User: The target is a DRBM domain-containing protein from Trametes, possibly just one domain of it: MANNGGTVELNNYLQARGLVPMLSWEDKPDGPRHETRWISQCKIGGEVLGTGTGPKLNVARDAAANEALVVLHARDANPETEDGGDAKTAVPEPATSGLRDSPEDRSTFR

The starting design is a 72-residue minibinder: SEDKYMEILKEAIAEAANYTNESDDMADLIIRKYGKKEMKEVADNLYDIYKDEEESESDVYEVWRALRRKLN

The two are predicted to dock like this:
């Protein structure tokens, strides 16, 4: 409960796996002109993994990040995902139930 | 009619949000990138949309309001 929201947790998740460079956002305004809100899509490797909305962009991105984390955690539990599965994205998971401990920063992929 | 100015403002906010979540700081970044004259034109042309708003939680509104204050 003390976390700052989904984007912080998503960043931590991606850093642990060397995937921060694959994160991108698509943000689109929505709603009436006088009360515009945002629809944000969280993309990993160009694939939309989560969508969120909010009156402020950071709120929308946090919601999208939370949704993306659900998808990413589900993929960790089932590493042979069939969608787009010909070419595994370049993340070799630890073969075991692997909790990676010490990711380097985004420019150091290990 | 105001759609082009609204789109300019929204796009500017989406870029500024990469650097700050504070609407006042967003407005400063936006003015520096796009210029005072051009952002004053944008803000003035959106006045009719926002003139009756007082407590919107929208960051688009908050940045518009900050631009009005800084460029007035």
């Amino acid at each position: 409960m003390a976390n700052n929201g989904g984007t912080v947790e998503l960043n931590n998740y991606l850093q642990a796996r060397g995937l921060v460079p694959m994160l991108s956002w698509e943000d689109k305004p929505d709603g009436p002109r006088h009360e515009t809100r945002w629809i944000s899509q969280c993309k990993i490797g160009g694939e939309v993994l989560g969508t969120g909305t909010g009156p402020k962009l950071n709120v929308a991105r946090d919601a999208a990040a939370n949704e993306a984390l659900v998808v990413l955690h589900a993929r960790d539990a089932n590493p042979e995902t069939e969608d787009g599965g010909d070419a595994k994205t370049a993340v070799p998971e630890p073969a075991t139930s692997g909790l990676r401990d010490s990711p380097e920063d985004r420019s150091t992929f290990r | 009619s105001e759609d082009k100015y609204m789109e300019i403002l929204k796009e500017a906010i989406a870029e500024a949000a990469n650097y700050t979540n504070e609407s006042d700081d967003m407005a400063d970044l936006i003015i520096r990138k796009y210029g005072k004259k051009e952002m004053k034109e944008v803000a003035d042309n959106l006045y009719d949309i926002y003139k009756d708003e007082e407590e919107s939680e929208s960051d688009v509104y908050e940045v518009w309001r900050a631009l009005r204050r800084k460029l007035n």

How does it sit?

Model: The binder's first helix runs across target R33, P29, W38 and L57. Its third helix meets the target loop at R33 and H34, while its fourth helix and the preceding loop contact target E35, T36, W38 and P55 through L57. All structures and binding effects here are computed rather than measured.

User: Binder loop residue S58 touches target E35 and hydrogen-bonds to the target's T36 backbone. Would S58→W be a gain or a loss?

Model: A predicted loss, with no reliable pose. Tryptophan lacks serine's hydroxyl and may be too bulky here. The starting design remains the reference, meaning the best so far.

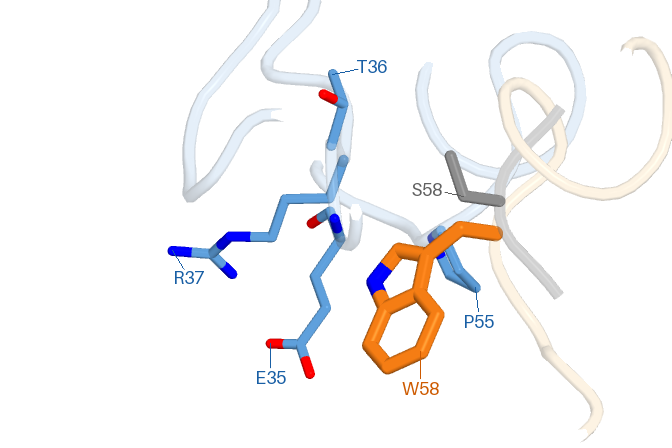
S58→W near target E35 and T36, with the old side chain gray, the new orange and target residues blue. The close-ups each come from a single predicted structure, whose polar contacts are dashed; the text follows the consensus of the predictions, so the two can differ.

User: Binder E2 and E62 form salt bridges with target R33 and K56 respectively, and binder I49 touches target R33 and H34. Suppose E2→Q, I49→Q, S58→V and E62→Y come together. What happens?

Model: Predicted binding weakens greatly, and the pose is uncertain. Losing both salt bridges may contribute, but no single substitution can be blamed.

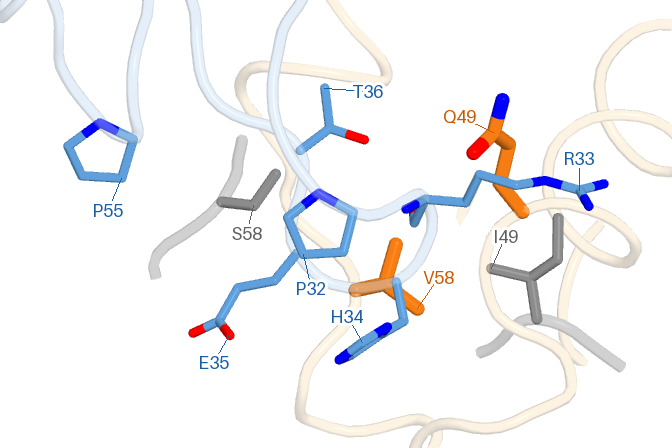
S58→V and I49→Q overlaid on the earlier pose, near target R33 through T36.

User: Binder D59, in helix four, touches target K56 and hydrogen-bonds to target W38 and the P55 and L57 backbones. Explain briefly how D59→F changes binding.

Model: It sharply erodes predicted binding, leaving no dependable pose. A phenyl ring cannot accept hydrogen bonds as aspartate does, and probably crowds the site.

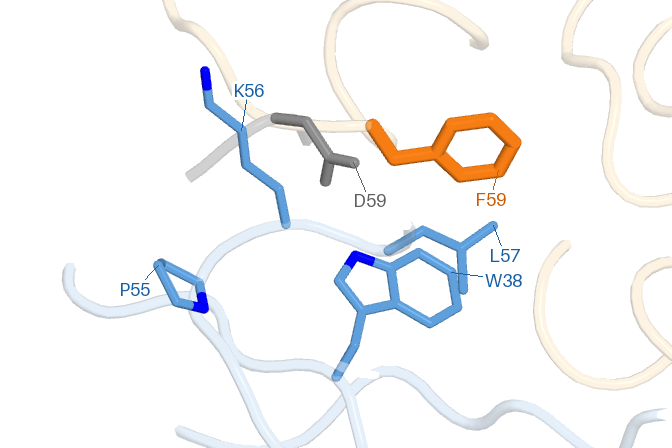
D59→F among target W38, P55, K56 and L57.

User: Binder A14 touches target W38, binder A17 target L57, binder E53 target H34, and binder V60 target T36 and W38. What happens in the mutant with A14→L, A17→K, E53→P and V60→A?

Model: Predicted binding falls steeply. Without a trustworthy pose, contacts cannot explain which substitution matters.

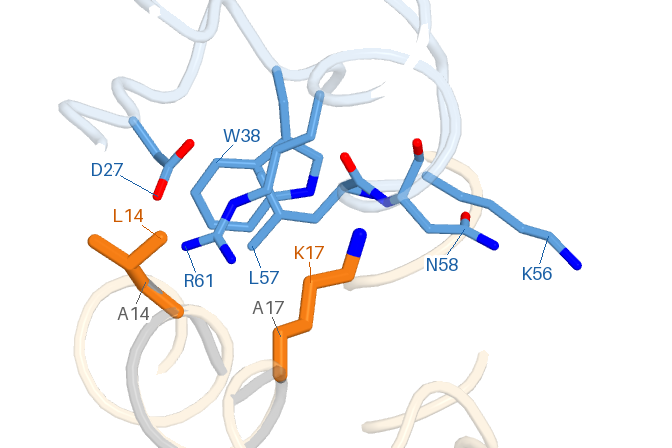
A14→L and A17→K overlaid on the earlier pose, near target W38, L57 and N58.

User: Would E2→A, E53→A, D59→Q and E62→N hurt, replacing acids that contact target R33, H34, W38 and K56?

Model: Yes, they are predicted to hurt badly, and no clear pose emerges. Removing four negative charges plausibly weakens attraction to this basic patch.

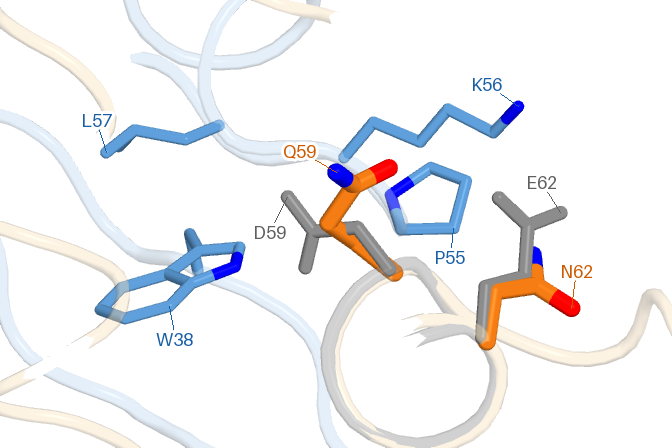
D59→Q and E62→N overlaid on the earlier pose, near target W38 and K56.

User: Binder A17, in helix one, rests against target L57. Does binding get worse or better with A17→V?

Model: Far better, by prediction. Valine keeps target L57 and also reaches N58, so its branched side chain probably fills space that alanine leaves empty. This mutant becomes the reference.

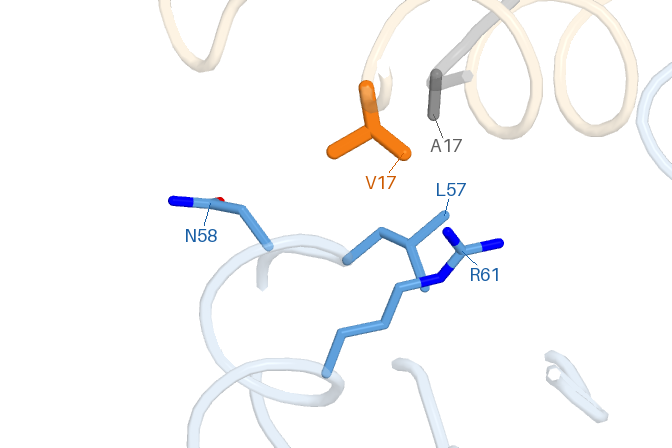
A17→V beside target L57, N58 and R61.

User: In this reference, M6 of helix one only grazes target R33. Is M6→R a gain or a loss?

Model: A large predicted loss. The pose is unresolved, but placing a positive charge beside target R33 suggests repulsion.

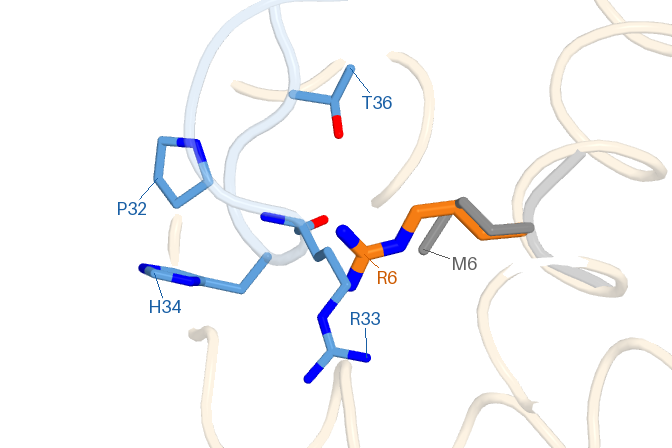
M6→R overlaid on the earlier pose, near target R33 and H34.

User: Binder K10, one helical turn along, lies against target P29 and W38. Suppose K10→Q is introduced. What follows?

Model: Binding is expected to improve. Glutamine touches the same two residues, so contacts alone don't explain it, though a neutral side chain may suit those rings better than a charged one. The reference now includes Q10.

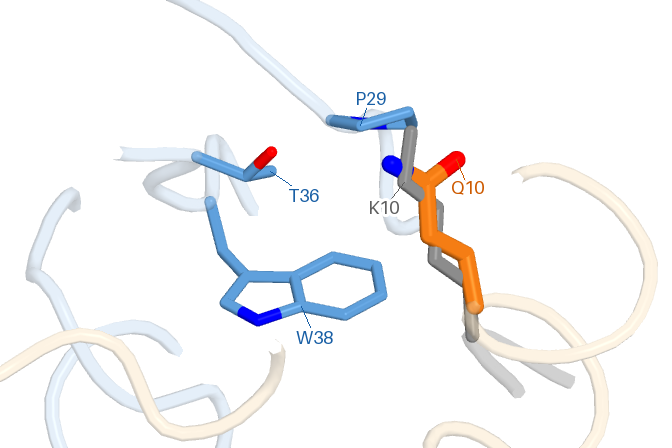
K10→Q beside target P29, T36 and W38.

User: Binder D3 pairs with target R33, binder S56 brushes target H34 and E35, and binder E57 touches target P55. How do D3→T, S56→P and E57→P, together with D59→F, change binding?

Model: They severely erode predicted binding and give no reliable pose. D59→F, damaging alone in the starting design, could suffice, so the others cannot be judged.

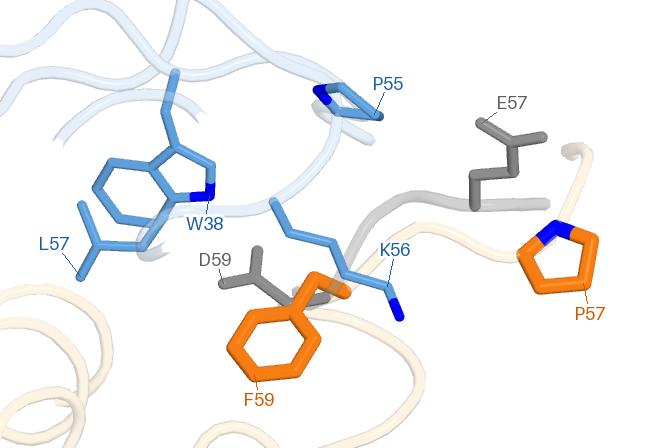
D59→F and E57→P near target W38, P55 and K56.

User: Binder Q10 touches target P29 and W38, and binder V17 target L57 and N58. Binder D24 and Y47 make no lasting target contact. What happens with Q10→A, V17→A, D24→E and Y47→F?

Model: Modelled binding drops a long way. Binder A10 keeps both partners, A17 loses target N58, and binder E24 and F47 remain uninvolved. Thinner packing along helix one is a plausible cause.

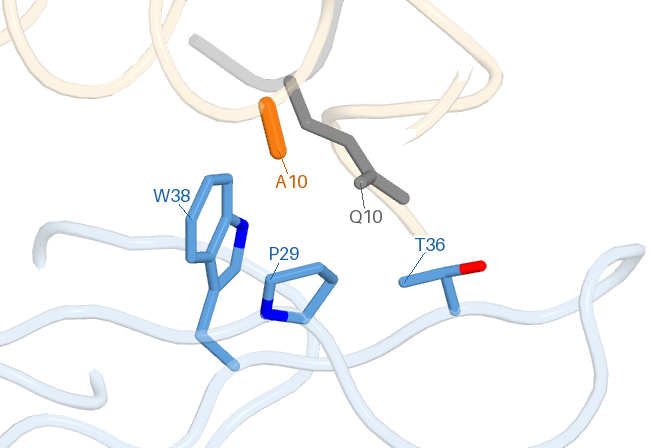
Q10→A beside target P29, T36 and W38.

User: Binder M6 skims target R33 and binder Q10 meets target P29 and W38, while binder E54, like D24, has no steady partner. Would M6→L, Q10→Y, D24→E and E54→D hurt?

Model: No, they are predicted to help. Binder L6 settles against target R33, and binder Y10 keeps target P29 and W38 while adding packing and a hydrogen bond to T36. These contacts probably explain the gain, though no substitution is isolated. All four enter the reference.

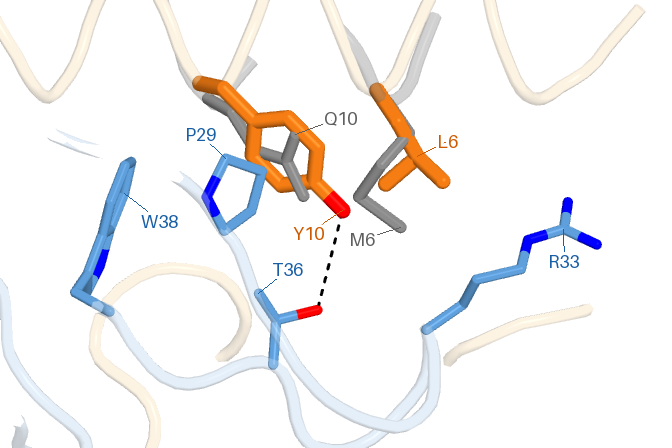
Q10→Y and M6→L near target P29, R33, T36 and W38.

User: Binder loop residue S56 lightly contacts target H34 and E35. Is binding worse or better with S56→P?

Model: Neither, by prediction. Proline rests on target E35, and the loop seems to tolerate its rigidity without benefiting. The reference keeps serine.

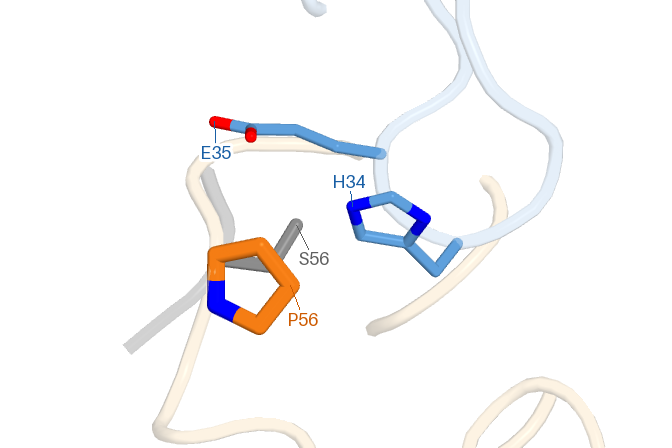
S56→P near target H34 and E35, with the old binder overlaid on the new pose.

User: Binder D59 still hydrogen-bonds to target W38, P55 and L57. Would D59→E be a gain or a loss?

Model: A predicted loss. Glutamate keeps those bonds, and binder N21 gains a backbone hydrogen bond to target K56, but binder E62 loses its salt bridge to that lysine. The extra methylene may disturb the local fit.

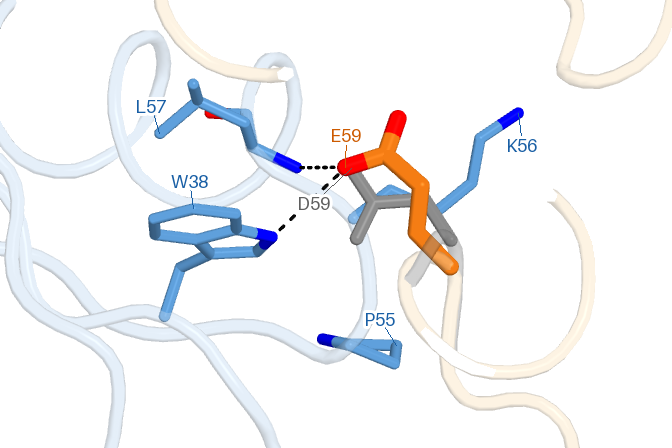
D59→E among target W38, P55, K56 and L57.

User: Binder E53 leans on target H34 from a loop. Suppose E53→M is made. What happens to binding?

Model: Little change is predicted. Methionine also lies against target H34, suggesting that this contact needs no charge. The reference keeps glutamate.

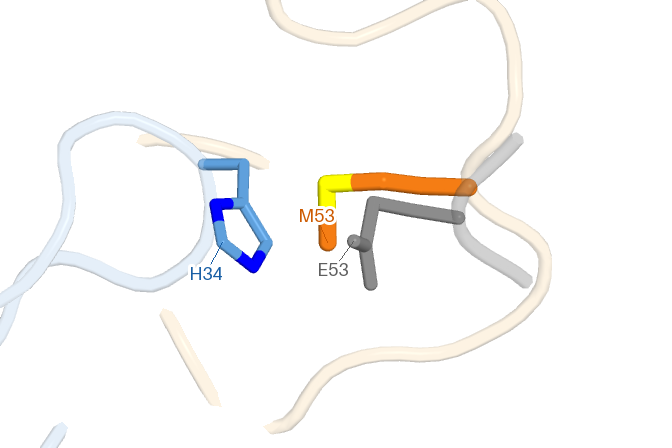
E53→M beside target H34.

User: Binder E2 pairs with target R33, and binder D59 bonds to target W38. Binder A14 now just grazes target D27, L57 and R61, as binder S56 does target H34 and E35. Explain what E2→F, A14→G, S56→N and D59→R do.

Model: They greatly weaken predicted binding, and the pose is uncertain. Arginine may repel target K56, glycine may loosen helix one, and phenylalanine cannot form a salt bridge, but these effects cannot be separated.

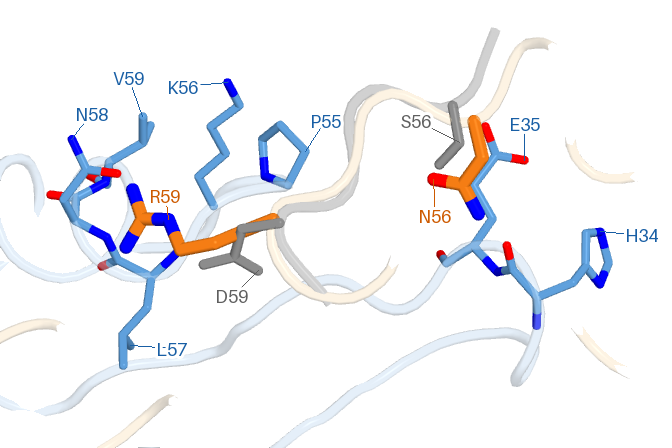
D59→R and S56→N overlaid on the earlier pose, near target H34, E35 and K56.

User: Binder V17 contacts target L57 and N58. What happens with V17→A alone?

Model: Predicted binding goes down. Alanine keeps target L57 but loses N58, and a hydrogen bond gained between binder Y50 and the target's R33 backbone apparently fails to compensate. Valine stays.

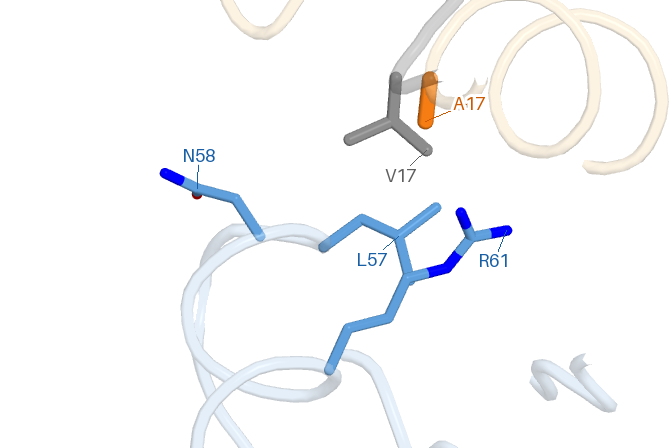
V17→A beside target L57, N58 and R61.

User: Which design is best overall, and what does this target want?

Model: The best carries M6→L, K10→Y, A17→V, D24→E and E54→D. Its interface is confidently modelled, and it is predicted to bind far better than the start: SEDKYLEILYEAIAEAVNYTNESEDMADLIIRKYGKKEMKEVADNLYDIYKDEDESESDVYEVWRALRRKLN

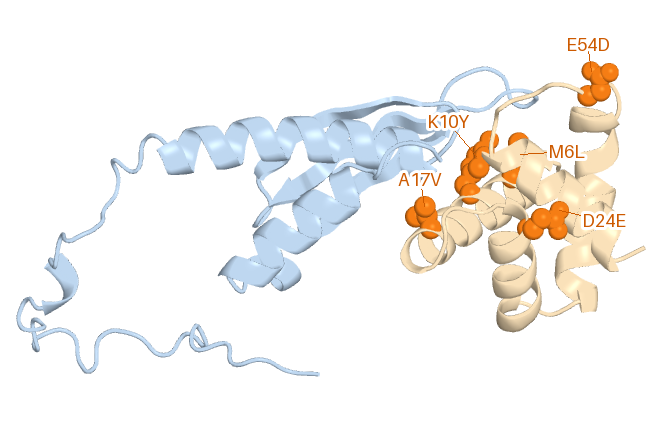
The final complex, with the target pale blue, the binder pale orange and changed side chains as orange spheres.

The predictions favor uncharged packing along the binder's first helix. Valine at 17, against target L57 and N58, has the clearest support. Leucine at 6 and tyrosine at 10 are favored as part of a group, covering target R33, P29, T36 and W38. Binder I13 and V60 also contact target W38, and binder N18 hydrogen-bonds to target R61, though none is tested alone.

Around the start of helix four, they favor short polar side chains: serine at 58 for the target's T36 backbone, and aspartate at 59 for target W38 and the L57 backbone. Binder E2 and E62, paired with target R33 and K56, look worth keeping, though they are changed only in groups. Binder positions 53 and 56 allow some variation. The predictions argue against arginine at binder position 6, alanine at 17, tryptophan at 58, and larger side chains at 59, even glutamate.